Changes to a minibinder against a DNA repair methyltransferase

The target is methylated-DNA--[protein]-cysteine S-methyltransferase from Lactobacillaceae.

Target sequence: MTTIYYDYLMQDDQKIIVAATDHGICFVGSPNQPLSELTTFMPNHDLLQDPAKLAPVIDQITAYLTHARTTWDLPLDFLVGTPFQQQVWTVLQTIPYGQTVTYNQLATQIGRPTAIRAVASAVGRNPLLMIVPCHRVIRKDGSLGGYRGGLPFKKQLLALEQ

Starting binder sequence: SSLAEEILGEENLNDFLDQVGFDGLSEKTQSKIMQELQMMARFMKNNPNADAEEMYQEIGQSRPDIDFDDVGMPEEDFGELMYPLFEKAKKRLQ

Folding the sequences together gives this model.
Amino acid sequence: MTTIYYDYLMQDDQKIIVAATDHGICFVGSPNQPLSELTTFMPNHDLLQDPAKLAPVIDQITAYLTHARTTWDLPLDFLVGTPFQQQVWTVLQTIPYGQTVTYNQLATQIGRPTAIRAVASAVGRNPLLMIVPCHRVIRKDGSLGGYRGGLPFKKQLLALEQ
Amino acid sequence: SSLAEEILGEENLNDFLDQVGFDGLSEKTQSKIMQELQMMARFMKNNPNADAEEMYQEIGQSRPDIDFDDVGMPEEDFGELMYPLFEKAKKRLQ
């Protein structure tokens, strides 16, 4: 059983859970959710709050949220997801800062253009908000679609990246 | 269901159910598959020109959580069996 270390990012009025293992970042949560968001997403793990371990991650996310950073230098540890879901999350990381793609474009880029159902599911189950940039996936008509962090937060992130 | 048969087509629906081995699945999984098919049919009745991206974006978070271990195939393979069912039904509605 892998120990999960966590702490809270505090930026403006937003409190966000950030979690890591010894191998990398495994979870970035939605604004202002209880710790149960993490335990529901990552069941059957010991949790230890460790500000020192999470400080480097929180510094990068804070820099991103304050326009000081557009790329990540962080190891990731996908503790959840089928091989297909992890493939989707890996391809999401290739969407450049300030750009967006549609769900159809994402499915095509993955090499499975008819797997829209599973691609949409994987995008919604992204464990690492912001770092794995599922907020950059939008509907073909330009409307936002869904977002695990909530549509106000998706709108905030897309506006930040303009 | 009667709406699913009406909108998707009985033969198309039965072909899909055969492809996923429907009769051999648990009652819980059968119920969830039929629930999703009804959601698809309802969406298509109300949105005959929509494509698969639009449908899955609209029904996405409301979809039942199907146990793909019970189905015996990965979610992406299941979804790709549903794709031709959607396309055939869309053609019927035109």
């Amino acid at each position: 059983m892998t120990t999960i270390y966590y702490d809270y990012l505090m930026q403006d009025d937003q409190k966000i859970i950030v979690a890591a293992t010894d191998h990398g970042i495994c979870f970035v949560g939605s604004p202002n959710q209880p710790l149960s968001e993490l335990t529901t997403f990552m069941p059957n793990h010991d949790l230890l709050q460790d500000p020192a371990k999470l400080a480097p991650v929180i510094d990068q996310i804070t820099a991103y949220l304050t326009h000081a950073r557009t790329t990540w230098d962080l190891p990731l540890d996908f503790l959840v997801g089928t091989p297909f879901q992890q493939q989707v999350w890996t391809v999401l990381q290739t969407i450049p800062y300030g750009q967006t793609v549609t769900y159809n474009q994402l499915a095509t880029q993955i090499g499975r253009p008819t797997a829209i159902r599973a691609v949409a599911s994987a995008v919604g189950r992204n464990p690492l908000l912001m770092i794995v940039p599922c907020h950059r996936v939008i509907r073909k008509d330009g409307s936002l679609g869904g977002y695990r962090g909530g549509l106000p937060f998706k709108k905030q992130l897309l506006a930040l990246e303009q | 269901s009667s709406l699913a048969e009406e909108i998707l087509g009985e033969e198309n629906l039965n072909d899909f159910l055969d492809q996923v081995g429907f009769d051999g699945l648990s009652e819980k999984t059968q119920s969830k598959i039929m629930q999703e098919l009804q959601m698809m049919a309802r969406f298509m009745k109300n949105n005959p020109n929509a494509d698969a991206e639009e449908m899955y974006q609209e029904i996405g978070q409301s979809r039942p959580d199907i146990d793909f271990d019970d189905v015996g195939m990965p979610e992406e393979d299941f979804g790709e069996l549903m794709y031709p069912l959607f396309e055939k039904a869309k053609k019927r509605l035109q």

All structures and effects on binding described here are computed predictions, not laboratory measurements.

The first design carries E58K and D77E, and its predicted affinity sinks far below that of the starting binder. Originally, Glu58 in the binder's fourth helix forms a salt bridge with target Arg139, and Asp77 in the fifth helix forms one with target Arg112. The variant has no reliable placement on the target. Lysine facing an arginine is a plausible cause, though the longer acid at 77 could also contribute. The starting binder remains the working design.

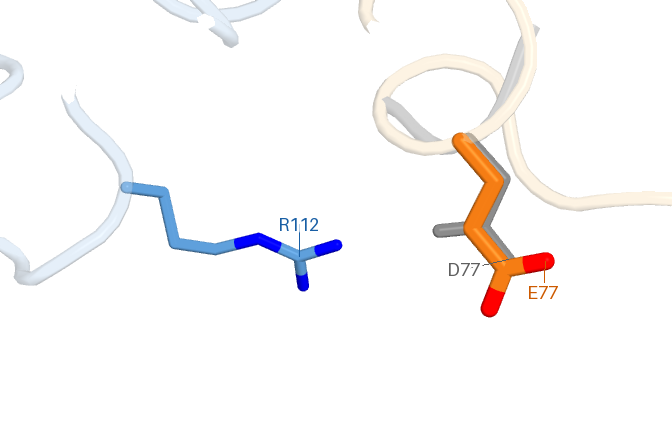
D77E beside target Arg112, with the old side chain in gray, the new one in orange and the target in blue. Dashes in these pictures mark polar contacts in a single prediction; the text follows the consensus of the predictions, so the two can differ.

Status of E36L, Q57F, D65P and E76L: predicted affinity is greatly diminished versus the working design. The binder docks differently, without the salt bridges from its Glu36 to target Arg117 and its Asp65 to target Arg125. Neither new leucine finds a lasting partner, while Pro65 rests against target Arg125 and Phe57 against target Val123, Gly124, Gly146 and Tyr147. These nonpolar contacts appear to be a poor exchange for charge pairing on so basic a surface.

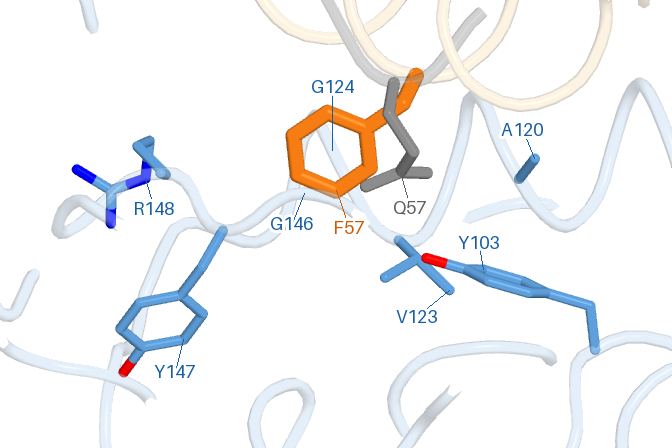
Q57F in an overlay of the two binders, with target Tyr103, Val123, Gly124, Gly146 and Tyr147.

For Q61N with G79S, the call is that predicted binding is up. Binder position 61 makes no stable contact before or after. In the fifth helix, Gly79 only grazes the target, whereas Ser79 fits against target Ala115, Arg117 and Ala118 and hydrogen bonds to the backbone of the latter two. A target helix begins here, so the hydroxyl may satisfy exposed backbone groups. Serine is the likelier source of the gain, although it is not tested alone. Both changes enter the working design.

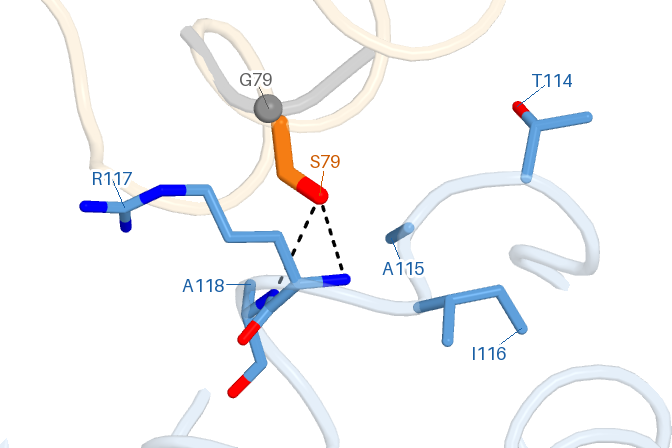
G79S beside the target stretch from Thr114 to Ala118.

The design with E54Q, Q57I, R63W and F78D shows a steep predicted decline from the working design. Beforehand, binder Gln57 hydrogen bonds to target Tyr103 and the Gly146 backbone, Glu54 brushes target Lys140, and Arg63 and Phe78 both contact target Arg117. No dependable complex emerges afterward. Removing the aromatic ring beside that arginine may matter, as may putting a branched side chain in the fourth helix, but the effects cannot be separated.

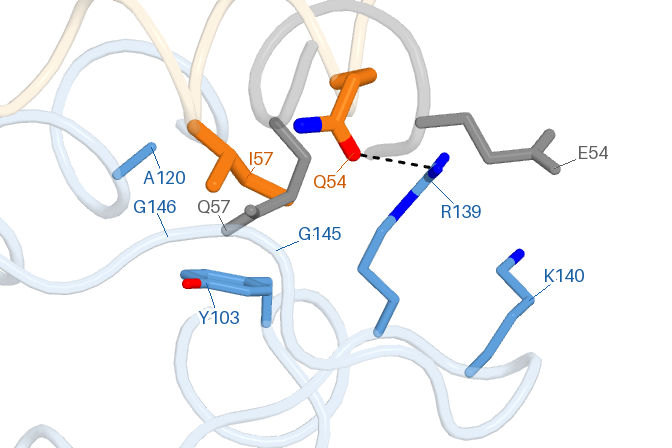
Q57I and E54Q with target Tyr103, Arg139, Lys140 and Gly146.

The next changes are E53W and E80W, and the computed verdict is strongly destabilizing for binding. Binder Glu53, in the fourth helix, lies against target Tyr103 and hydrogen bonds to Asn104 and the Lys140 backbone. Binder Glu80, in the fifth, pairs with target Arg112. Tryptophan is bulky and cannot accept hydrogen bonds as a carboxylate does, so both helices probably lose an anchor. The binder's position becomes uncertain.

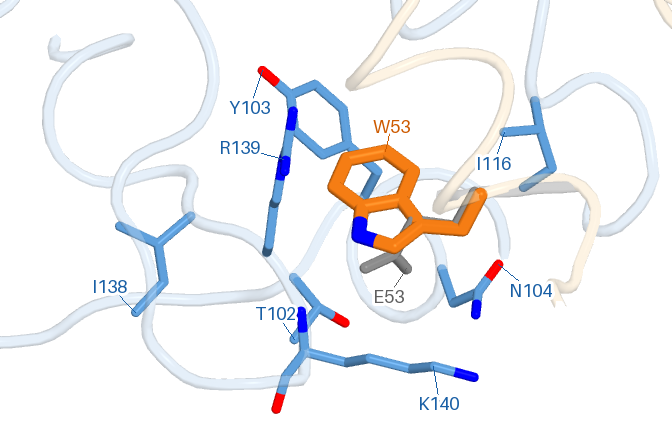
E53W superimposed on the earlier complex, near target Tyr103, Asn104 and Lys140.

With E53S, D65H, E80Q and Y83S, the binder is predicted to bind far more weakly than the working design. The changes shorten the side chain reaching target Asn104, remove the acids paired with target Arg125 and Arg112, and take away the ring lying on target Thr114. There is no trustworthy arrangement from which to read new contacts, and the losses are too scattered to blame on one position.

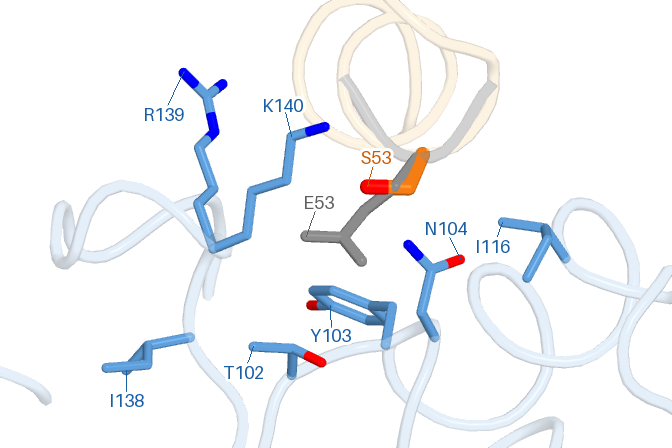
E53S placed on the earlier complex, with target Tyr103, Asn104, Ile116 and Lys140.

The modelled affinity of the D51E and E80K design falls far below that of the working design. Binder Asp51, in a loop, ordinarily pairs with target Lys140, and Glu80 with target Arg112. The first change keeps its charge, while the second sets a positive group opposite an arginine. Repulsion is the simpler inference, but the variant cannot be docked with confidence and the longer side chain at 51 may also cost something.

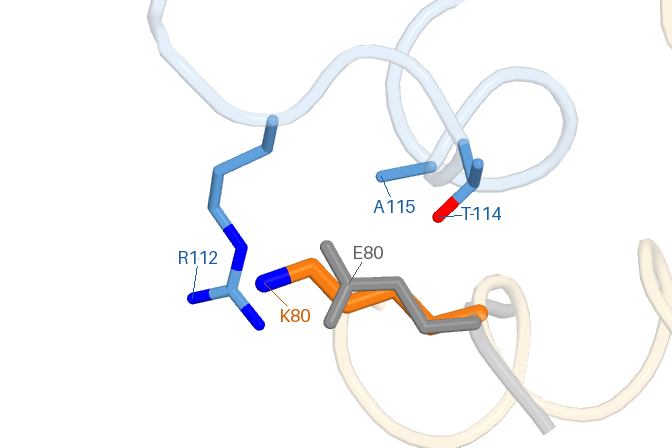
E80K overlaid on the earlier complex beside target Arg112, Thr114 and Ala115.

Status of R63I, E76D, S79D and E80N: predicted affinity is diminished versus the working design. The binder shifts, its Ile63 settles against target Arg117 and Ser121, and its Asp76 and Asp79 form salt bridges with target Arg112 and Arg117, respectively. However, the hydrogen bonds from Ser79 to the target backbone disappear, Asn80 has no steady partner, and binder Asp51 releases target Lys140. New charge pairs seemingly do not repay the specific contacts given up.

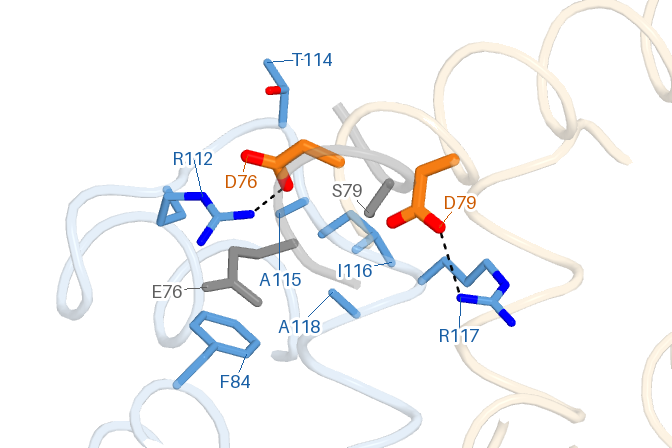
S79D and E76D with target Phe84, Arg112, Arg117 and Ala118.

For F68Q with D77W, the call is that predicted binding is sharply down. Phe68, in a binder loop, has only glancing contact with target Arg117, while binder Asp77 pairs with target Arg112. The variant yields no convincing bound structure. Loss of the acid could explain this, and the phenylalanine might also support the binder's own fold, which the interface contacts cannot show.

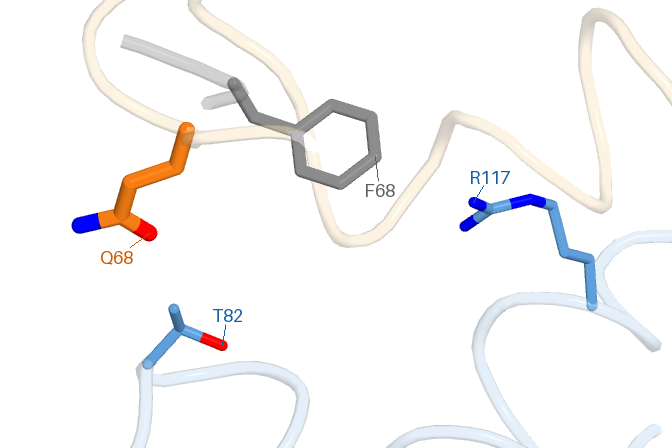
F68Q superimposed on the earlier complex, with target Thr82 and Arg117.

The design with E53F and E76F shows a computed decline from the working design. The binder slides, and its Phe53 nestles among target Tyr103, Ile116, Ala120, Arg139 and Gly145 without the hydrogen bonds that glutamate made. Binder Glu76 lay against target Phe84 and Arg112, but Phe76 only skims the surface. The ring at 53 evidently finds room, yet its packing seems insufficient to offset what the two acids provided.

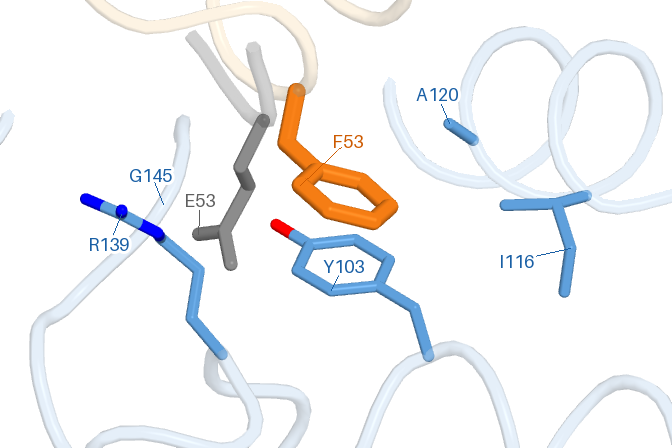
E53F in an overlay of the two binders, with target Tyr103, Ile116, Ala120, Arg139 and Gly145.

The next changes are E53D, F68E, D77R and E80T, and the predicted verdict is strongly destabilizing for binding. In a shifted complex, binder Asp53 still hydrogen bonds to target Asn104 but lacks the bonds to the target backbone that glutamate made. Binder Arg77 and Thr80 make no sustained contact, and binder Glu68 takes up target Arg112 instead. This suggests that reach matters at 53, and that an acid elsewhere does not readily replace those on the fifth helix.

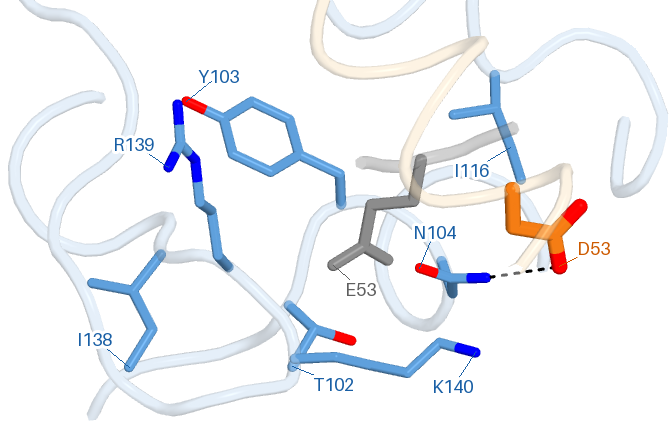
E53D with target Tyr103, Asn104, Ile116 and Lys140.

With E36R, E53G, Q57F and E76D, the binder is expected to bind much more weakly than the working design. Glu36, in the binder's third helix, normally pairs with target Arg117, so arginine there would bring like charges together. Glycine at 53 and phenylalanine at 57 also remove the side-chain hydrogen bonds around target Tyr103 and Asn104. Either could be responsible, as the variant settles into no clear binding mode.

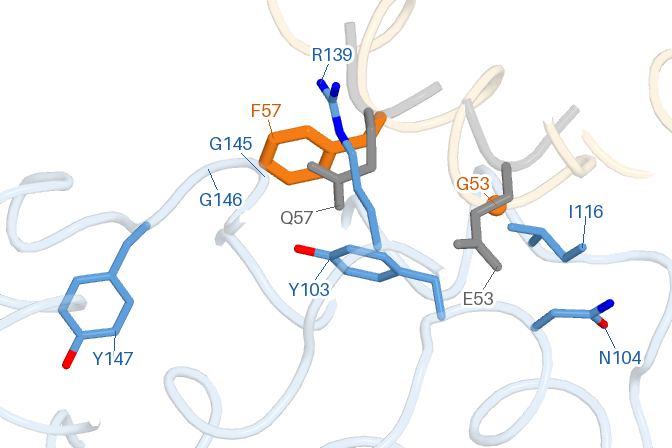
Q57F and E53G with target Tyr103, Asn104, Arg139 and Gly146.

The predicted affinity of the D51W and Q57K design drops far below that of the working design. Tryptophan cannot keep the salt bridge from binder Asp51 to target Lys140, and lysine puts a positive charge where binder Gln57 lay against target Tyr103 and Arg139. Both changes plausibly make the binder a poorer match for this basic target loop, though the complex is too uncertain to show new contacts.

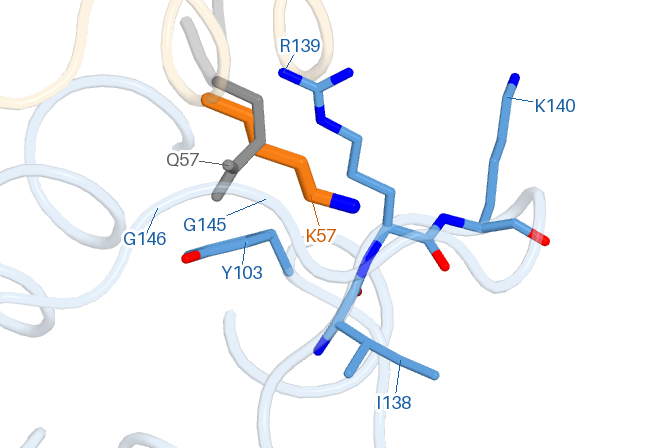
Q57K placed on the earlier complex, with target Tyr103, Arg139, Lys140 and Gly146.

Status of E53Q and E58Q: modelled affinity is greatly diminished versus the working design. Glutamine is nearly the same size as glutamate but neutral, so it cannot keep the salt bridge from binder position 58 to target Arg139, and it is a weaker acceptor for the hydrogen bonds at 53. The binder no longer has a well-defined place on the target. With shape so little altered, the result suggests that negative charge matters at one or both of these fourth-helix positions.

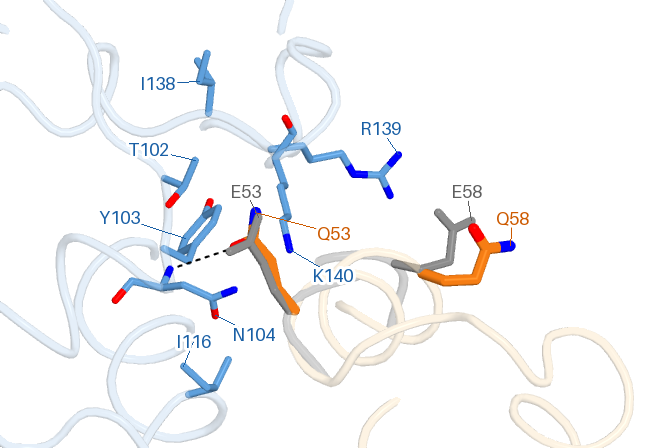
E53Q and E58Q with target Tyr103, Asn104, Arg139 and Lys140.

For E36K, E53A, Q57I and R63Y, the call is that computed binding is far down. The changes reverse the charge facing target Arg117, remove the polar groups bonded to target Asn104 and Tyr103, and replace the loop arginine that reached the target Arg117 backbone. No credible docking results. The loss fits a need for acidic and polar groups here, without singling out any one change.

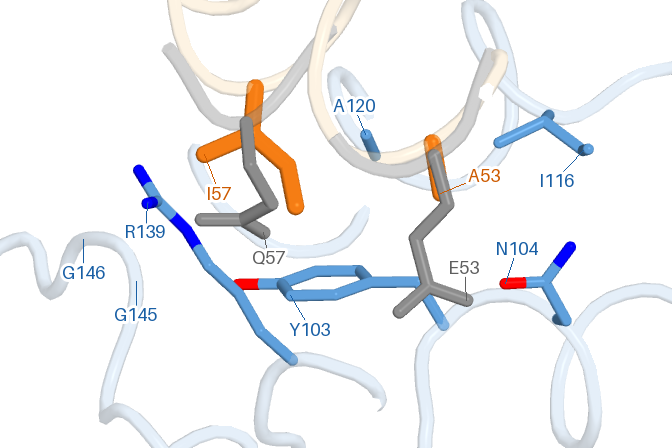
Q57I and E53A with target Tyr103, Asn104, Ile116 and Arg139.

The design with Q57H, E58D, S62D and R63P shows a predicted improvement over the working design. Binder His57 gives up glutamine's hydrogen bonds but fits its ring against target Tyr103, Ile138, Arg139 and Gly145. Binder Asp58 keeps the salt bridge to target Arg139, and binder Glu54 gains one to the same residue. In the binder's loop, Asp62 has no lasting partner and Pro63 hardly meets the target, but the backbone of neighboring Pro64 now hydrogen bonds to target Arg117. Removing binder Arg63 probably relieves repulsion from that arginine, and the more negative net charge may help as well. The credit cannot be divided, and all four changes enter the working design.

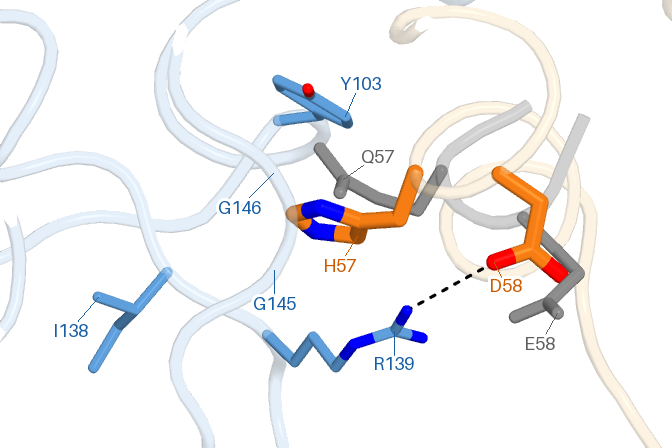
Q57H and E58D with target Tyr103, Ile138, Arg139 and Gly145.

The next changes are N61F and P64Q, and the computed verdict is strongly destabilizing for binding. Beforehand, binder Asn61 lightly brushes target Gly146 and Tyr147, and binder Pro64 makes its backbone bond to target Arg117. The variant binds in another orientation, with the Phe61 backbone bonded to target Ser121 and Gln64 just reaching target Val80. Proline may hold the loop in a useful shape, or the large ring at 61 may not fit the earlier arrangement. Neither change is kept.

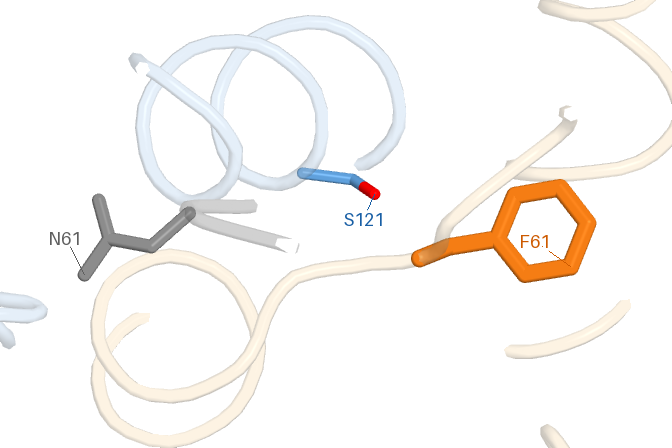
N61F in an overlay of the two binders, with target Ser121.

The best design overall carries Q57H, E58D, Q61N, S62D, R63P and G79S. It is predicted to bind far better than the starting binder, and its interface is modelled with confidence.

Final binder sequence: SSLAEEILGEENLNDFLDQVGFDGLSEKTQSKIMQELQMMARFMKNNPNADAEEMYHDIGNDPPDIDFDDVGMPEEDFSELMYPLFEKAKKRLQ

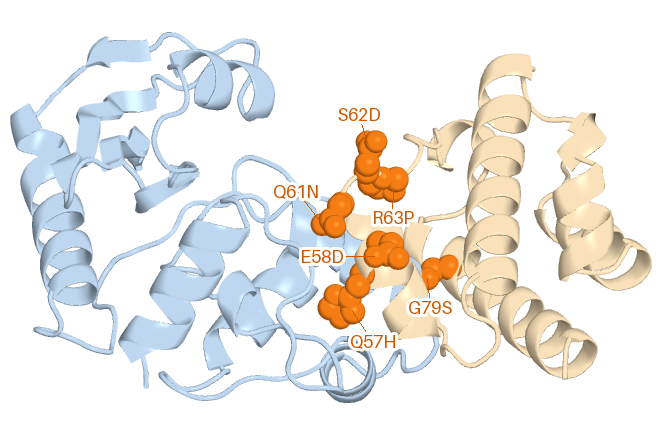
The whole final complex, with the target in pale blue, the binder in pale orange and the side chains that differ from the start as orange spheres.

The predictions favor a binder that presents acids to this target's basic surface, chiefly from its fourth and fifth helices. Binder Glu36 and Glu75 pair with target Arg117, Asp51 with target Lys140, Glu54 and Asp58 with target Arg139, Asp65 with target Arg125, and Asp77 and Glu80 with target Arg112. Either acid appears workable at 58. At 53 the predictions favor glutamate, which bonds to target Asn104 and the nearby backbone; every design replacing it fares worse, although always with other changes present.

Among the charge pairs, the favored binder has a serine at 79 to meet the backbone at the start of a target helix, a histidine at 57 against target Tyr103 and Arg139, and prolines at 63 and 64 beside target Arg117. Its aromatic Tyr56, Phe78 and Tyr83 cover target Thr114, Ile116 and Arg117. Because the changes come in groups, each single-position preference is an inference. Taken together, the predictions argue against placing positive side chains opposite the target's arginines, neutralizing the paired acids, or trading hydrogen bonds and salt bridges for hydrophobic bulk.